# Designing a minibinder against HybG

Target, the bacterial hydrogenase maturation factor HybG: MCLSIPSQVVQLHPEDNCVTVDTLGVQRRVSCMLLEEPLNIGDYVLLHIGFVMSKIDEEEAQASLESFRQMVALMPDQDILPC

Starting binder, 65 residues in three helices: SDDELYERAKEKYKEFAEENGYDVSDEEIDDMFSEFAEKYGMSREVMGKAIINDVEMLEEIKAAQ

Computed backbone of the complex, before any changes:
Amino acid sequence: MCLSIPSQVVQLHPEDNCVTVDTLGVQRRVSCMLLEEPLNIGDYVLLHIGFVMSKIDEEEAQASLESFRQMVALMPDQDILPC
Amino acid sequence: SDDELYERAKEKYKEFAEENGYDVSDEEIDDMFSEFAEKYGMSREVMGKAIINDVEMLEEIKAAQ
Repeated sequence: MCLSIPSQVVQLHPEDNCVTVDTLGVQRRVSCMLLEEPLNIGDYVLLHIGFVMSKIDEEEAQASLESFRQMVALMPDQDILPC
Repeated sequence: SDDELYERAKEKYKEFAEENGYDVSDEEIDDMFSEFAEKYGMSREVMGKAIINDVEMLEEIKAAQ
């Protein structure tokens, strides 16, 4: 089972085949090496195991983000191991 | 060190999945990541970094909520 992270593209990095995405205010640079179609700022994507795997439309993105937000809100805050 | 990074990435993923109420075995995680890495021809270094980035993003989102 693979958790997906629904995200919105906020910056393109064509030199490294990466994008910066935003999910609920958190931004991360992620690889597009597995995606064969172009991305634009504002596009919505699904991330799998740290890679952009698919582009989704706004309706699917809103539904995915709603479900994702609910899942995160139900997660316990405990068991983050000190490192 | 690449092997240590990859194994740590798998551990972090398992811990996060269990926090979401999913009971996953080490074998299931190994199979999933090994098949993904082989399908796309990825090194353990690339896989480990990507998995850690993925889990860290999830952890940061959880902490910000």

Binder helix 2 lies against a hydrophobic patch of target Leu34, Ile49, Phe51 and Met53. Helix 3 runs from there past target Arg28 to Ile5, Val26 and Phe68, while helix 1 reaches target Met1 and Met75. All structures and binding outcomes here are computed rather than measured.

1. The predicted effect of Y13I and E15I is much weaker binding. In helix 1, Tyr13 hydrogen-bonds to the backbone of target Met1, which an isoleucine side chain cannot do, while Glu15 has no stable contact. The mutant cannot be placed reliably, so the cause is uncertain.

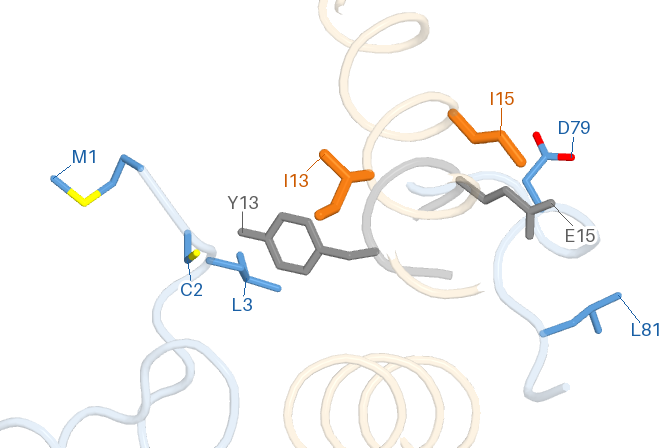
Y13I and E15I near target Met1, Cys2 and Leu3, with old side chains gray, new ones orange and target residues blue. The close-ups each come from a single predicted structure, whose polar contacts are dashed; the text follows the consensus of the predictions, so the two can differ.

2. Following A50N and N53M, the complex shows impaired predicted binding. In helix 3, Asn50 keeps alanine's contact with target Phe51 but trades Gly50 for Ile49. Met53 gives up asparagine's hydrogen bonds to target Arg28 and the Arg29 backbone, a plausible cost.

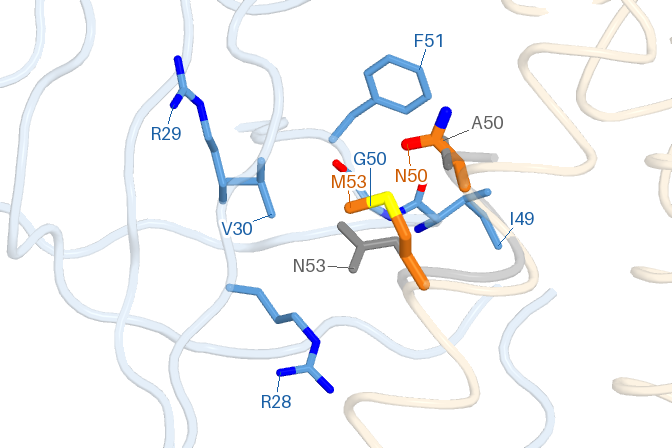
A50N and N53M beside target Arg28, Arg29, Ile49 and Phe51.

3. With N20L and K62I, predicted affinity falls. Both gain hydrophobic contacts, Leu20 with target Leu3 and Met71, and Ile62 with target Phe68 and Val72. However, hydrogen bonds to the target backbone at Pro76 and Gly50 disappear, as does binder Glu56's salt bridge to target Arg28. These losses may outweigh the packing.

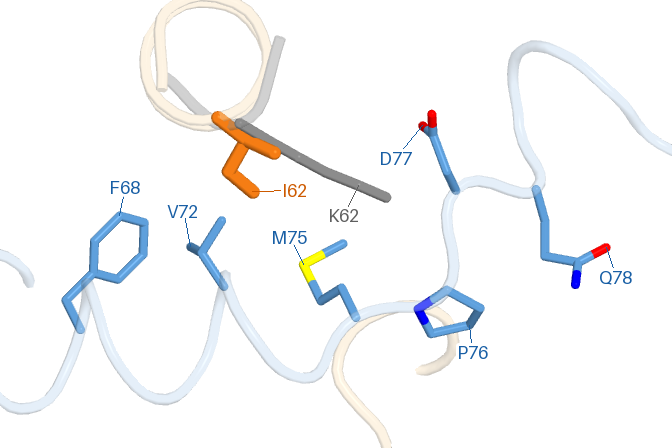
K62I beside target Phe68, Val72, Met75 and Pro76.

4. Per the model, E19K with M57L probably lowers affinity. Binder position 19 only grazes the target either way. Leu57 retains methionine's contacts with target Ile5 and Arg28 but misses Leu47, suggesting that reach matters here.

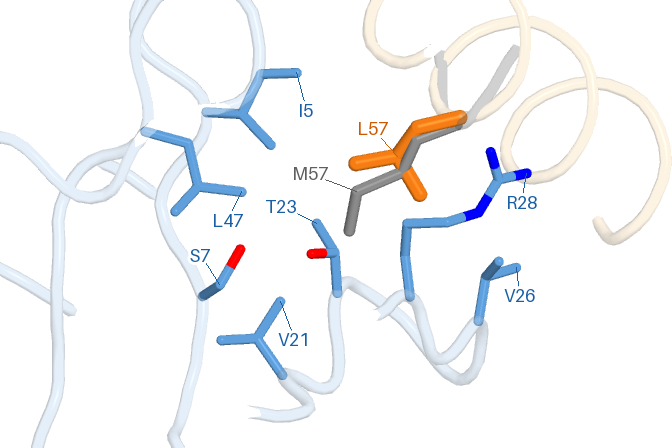
M57L among target Ile5, Arg28 and Leu47.

5. Y40N and I51F are expected to weaken binding greatly, and no dependable complex emerges. Asparagine removes the helix 2 ring that covers target Leu34 and Met53, while phenylalanine adds bulk where Ile51 meets target Ile49. Either could be responsible.

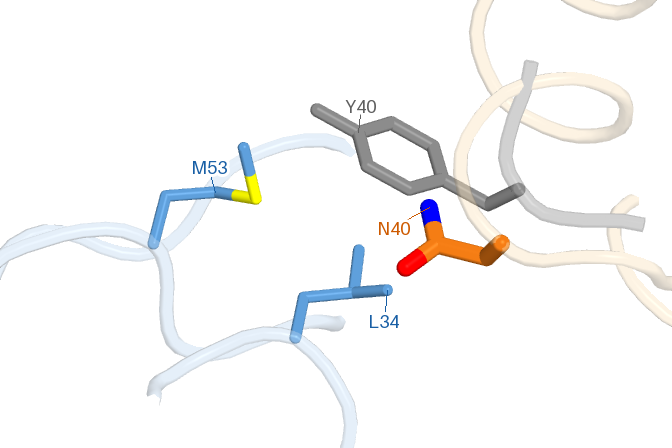
Y40N overlaid on the earlier pose, beside target Leu34 and Met53.

6. Following R8M and A50W, modelled binding is severely impaired and the binder's position is uncertain. Arg8 makes no lasting contact, but Ala50 sits against target Gly50 and Phe51, where tryptophan probably lacks room.

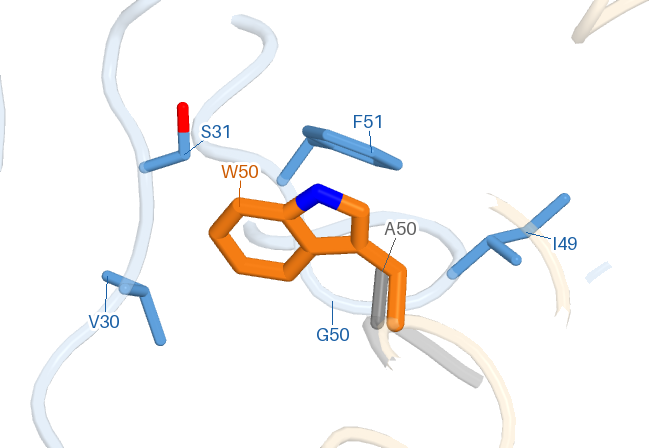
A50W overlaid on the earlier pose, beside target Gly50 and Phe51.

7. D54S and M57F modify helix 3, and predicted affinity rises. Phe57 keeps methionine's contacts with target Ile5, Arg28 and Leu47 and adds Val21, Thr23, Val26 and Gln27. Ser54 loses aspartate's hydrogen bond to the target Gly50 backbone. The broad ring plausibly fills this largely nonpolar pocket better, although neither change is tested alone. This mutant replaces the start as the working design.

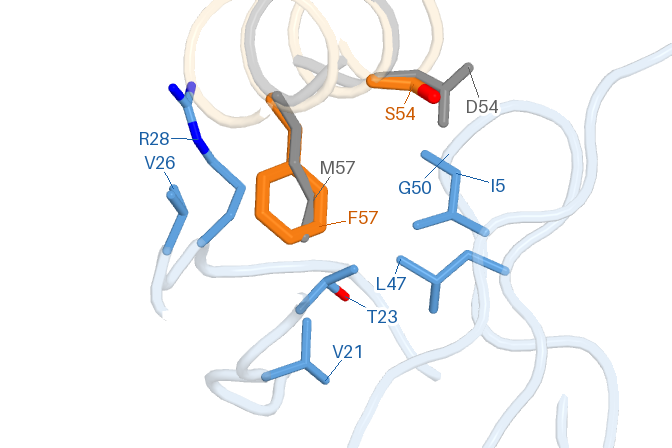
M57F and D54S with target Ile5, Val21, Arg28, Leu47 and Gly50.

8. Per the model, I51M with I61G probably lowers affinity sharply, leaving no reliable arrangement. Ile51 touches target Ile49, and Ile61 rests on target Thr23, Leu24, Val26 and Phe68. Glycine removes that side chain and may also loosen helix 3.

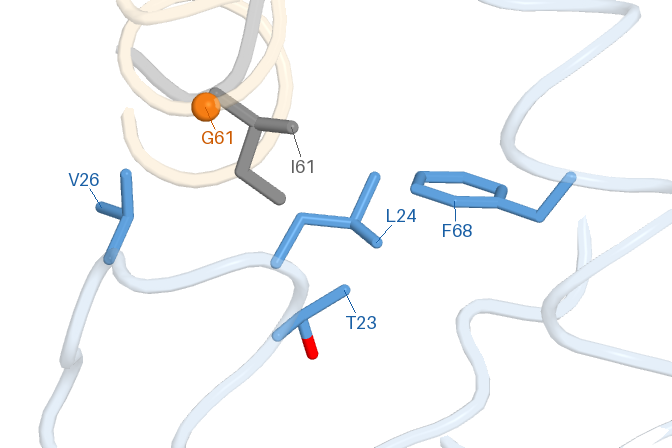
I61G overlaid on the earlier pose, near target Thr23, Leu24, Val26 and Phe68.

9. The predicted effect of E19F and I61Y is far weaker binding, with no trustworthy placement. Binder Glu19 has no consistent partner, so suspicion falls on Tyr61, whose ring may be too large for the space isoleucine occupies.

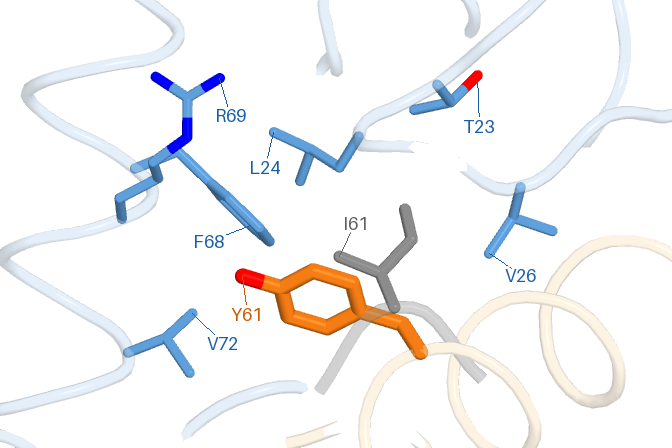
I61Y among target Leu24, Val26, Phe68 and Val72.

10. Following F57Y and I61K, predicted binding is impaired and the binder sits differently. Both positions leave their hydrophobic partners: Tyr57 now lies against target Arg69, and Lys61 forms a salt bridge with target Glu66. The original site seems to disfavor this added polarity.

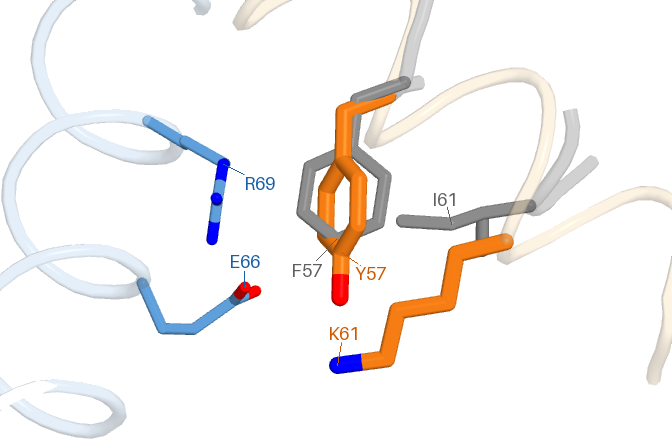
F57Y and I61K near target Glu66 and Arg69, with the old binder overlaid on the new pose.

11. With F57R and I61L, predicted affinity falls steeply and no clear binding mode remains. Arg57 would bring positive charge into a hydrophobic pocket beside target Arg28. That seems more disruptive than leucine's altered branching at binder position 61, though the two are not separated.

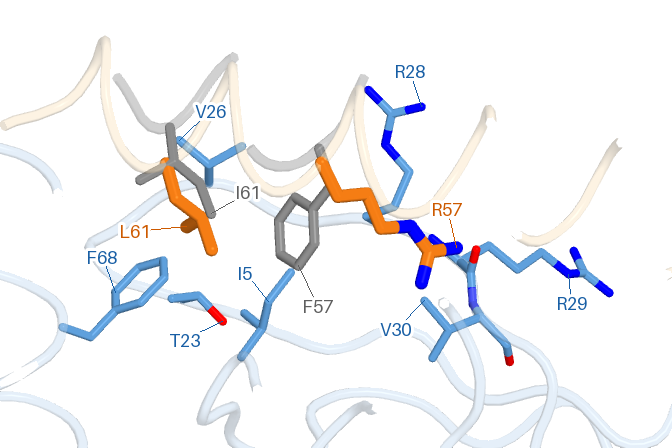
F57R and I61L overlaid on the earlier pose, near target Ile5, Arg28 and Phe68.

12. Per the model, A9G with E35G probably boosts affinity. These positions, in helices 1 and 2, have no stable target contact before or after. Elsewhere, binder Phe33, Met47 and Ser54 gain packing against target Ile49. The helices may settle differently, but the contacts offer no direct explanation. Both changes join the working design.

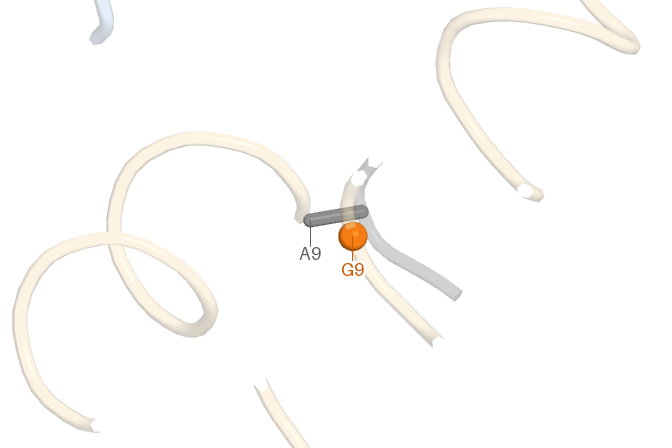
A9G, with no target residue near enough to draw.

13. F36D and Q65N are predicted to make binding much weaker. Phe36 in helix 2 spans target Leu34, His48, Ile49 and Phe51, whereas Asp36 only hydrogen-bonds to that histidine. At the binder's end, Asn65 swaps packing on target Leu24 for a hydrogen bond to its backbone. The new bonds apparently cannot replace the ring's hydrophobic coverage.

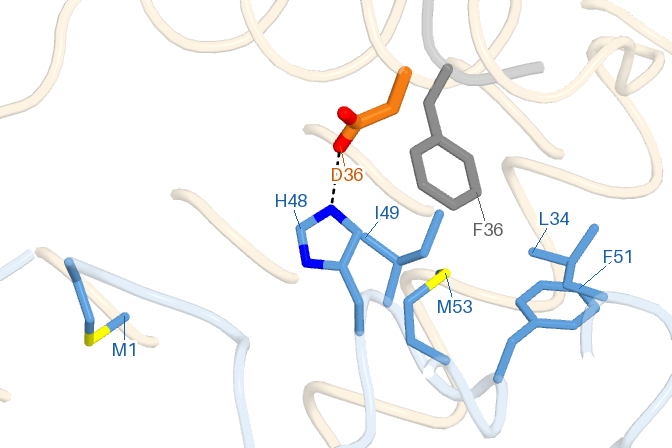
F36D among target Leu34, His48, Ile49 and Phe51.

14. Following N20I and F33L, the complex shows poorer computed binding. Ile20 packs against target Met71 and Met75, where asparagine made only glancing contact. Leu33 keeps target Ile49 but loses Leu3. As in mutant 3, extra hydrophobic contact at position 20 brings the pair no net benefit.

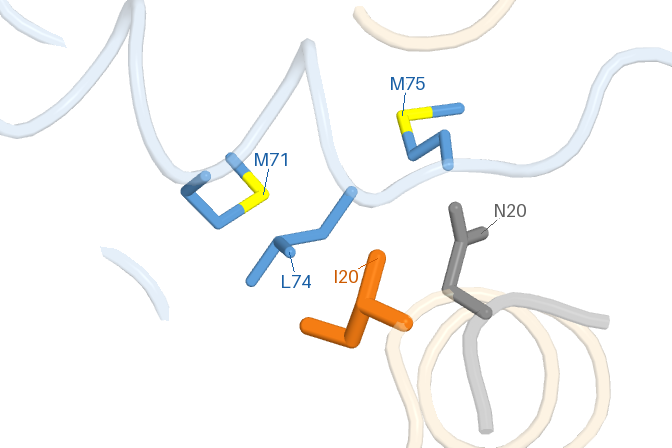
N20I near target Met71 and Met75, with the old binder overlaid on the new pose.

15. With K10R and K62L, predicted affinity rises. Binder position 10 stays off the interface, while Leu62 meets target Val72 in place of Met75, a suitable nonpolar pairing. Binder Tyr22 also gains contacts with target Pro76 and Asp79. Ile62 reached target Val72 in mutant 3 too, so side-chain shape or the accompanying change probably matters. The working design takes both changes.

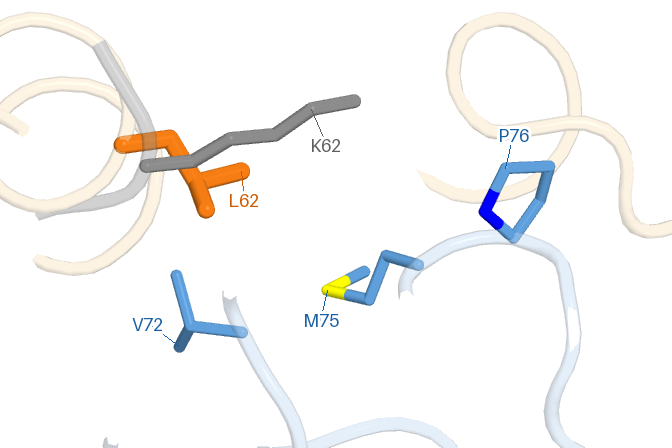
K62L beside target Val72, Met75 and Pro76.

16. Per the model, F16H with F57V probably lowers affinity greatly, and the complex is poorly defined. Phe16 only brushes target Met75. The likelier cause is Val57, too short to span the pocket that phenylalanine fills.

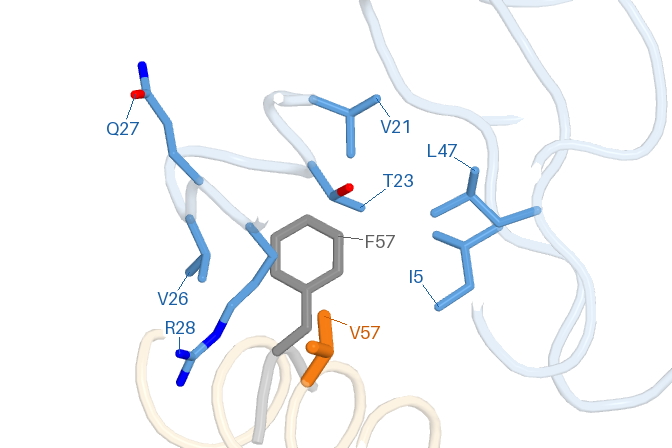
F57V among target Ile5, Val21, Val26 and Leu47.

17. The expected effect of N53Y and E60Y is far weaker binding, without a credible placement. Asn53 hydrogen-bonds to target Arg28 and the Arg29 backbone, and Glu60 pairs with that same Arg28. Bulky, neutral tyrosines probably cannot reproduce this network.

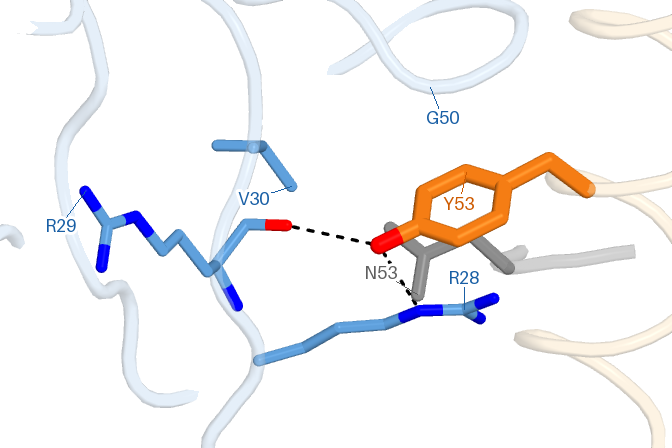
N53Y beside target Arg28, Arg29 and Val30.

18. Following E60R and L62K, modelled binding is badly impaired and no arrangement is convincing. Arg60 replaces a salt bridge to target Arg28 with likely repulsion, and Lys62 removes the leucine on target Val72. Earlier designs tolerate Lys62, which points toward the charge reversal.

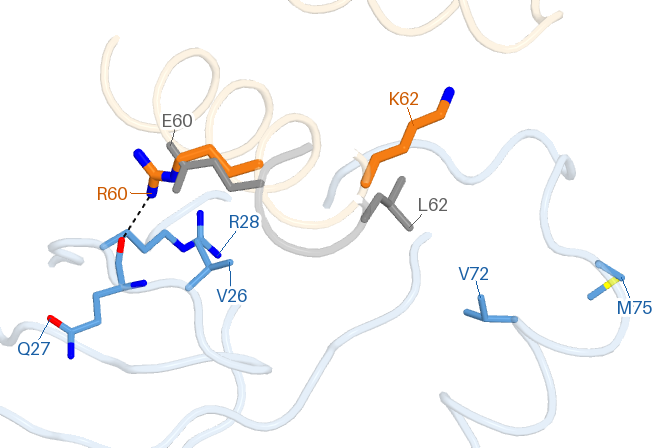
E60R and L62K near target Arg28, Val72 and Met75.

19. With F36S and V46Y, predicted affinity falls. Tyr46 packs against target Met33 and Phe51, which valine only skims, and hydrogen-bonds to target Ser31. Ser36, however, loses nearly all of phenylalanine's contacts, and binder Tyr22 leaves target Pro76 and Asp79. The gains seem insufficient to compensate.

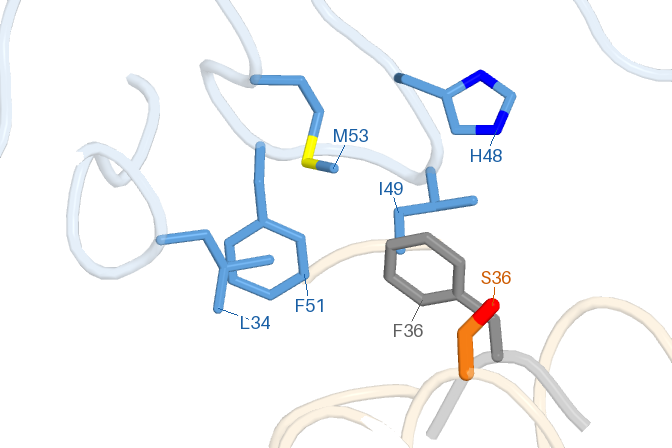
F36S among target Leu34, His48, Ile49 and Phe51.

The best design overall is mutant 15: SDDELYERGREKYKEFAEENGYDVSDEEIDDMFSGFAEKYGMSREVMGKAIINSVEFLEEILAAQ

It carries A9G, K10R, E35G, D54S, M57F and K62L. Its interface is confidently modelled, and its predicted binding is far better than the starting binder's.

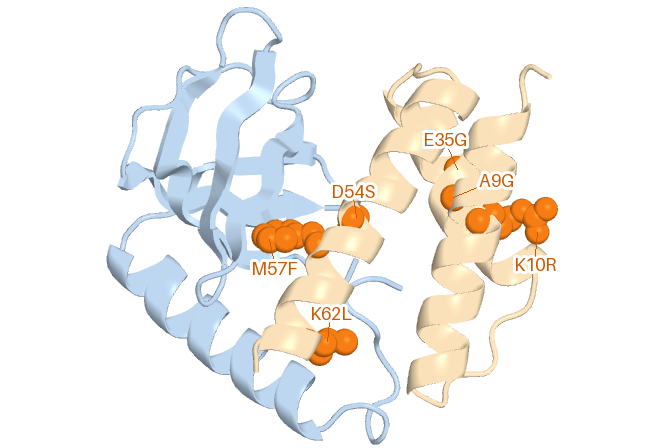
The final complex, with the target pale blue, the binder pale orange and side chains that differ from the start as orange spheres.

The predictions favor two aromatic anchors: Phe36 on the target patch around Leu34, Ile49 and Phe51, and Phe57 in the target pocket lined by Ile5, Val21, Val26 and Leu47. They also favor medium-sized aliphatic residues near the end of helix 3, with Ile61 against target Val26 and Phe68, and Leu62 against target Val72. Target Arg28 calls for polar partners, namely a hydrogen bond from Asn53 and negative charge from Glu56 and Glu60. Binder position 50 appears best kept small.

Because changes come in pairs, these preferences are inferences. They argue against small or polar replacements for either anchor, against glycine, tyrosine or lysine at position 61, against positive charge facing target Arg28, and against gaining peripheral packing at the expense of existing polar contacts.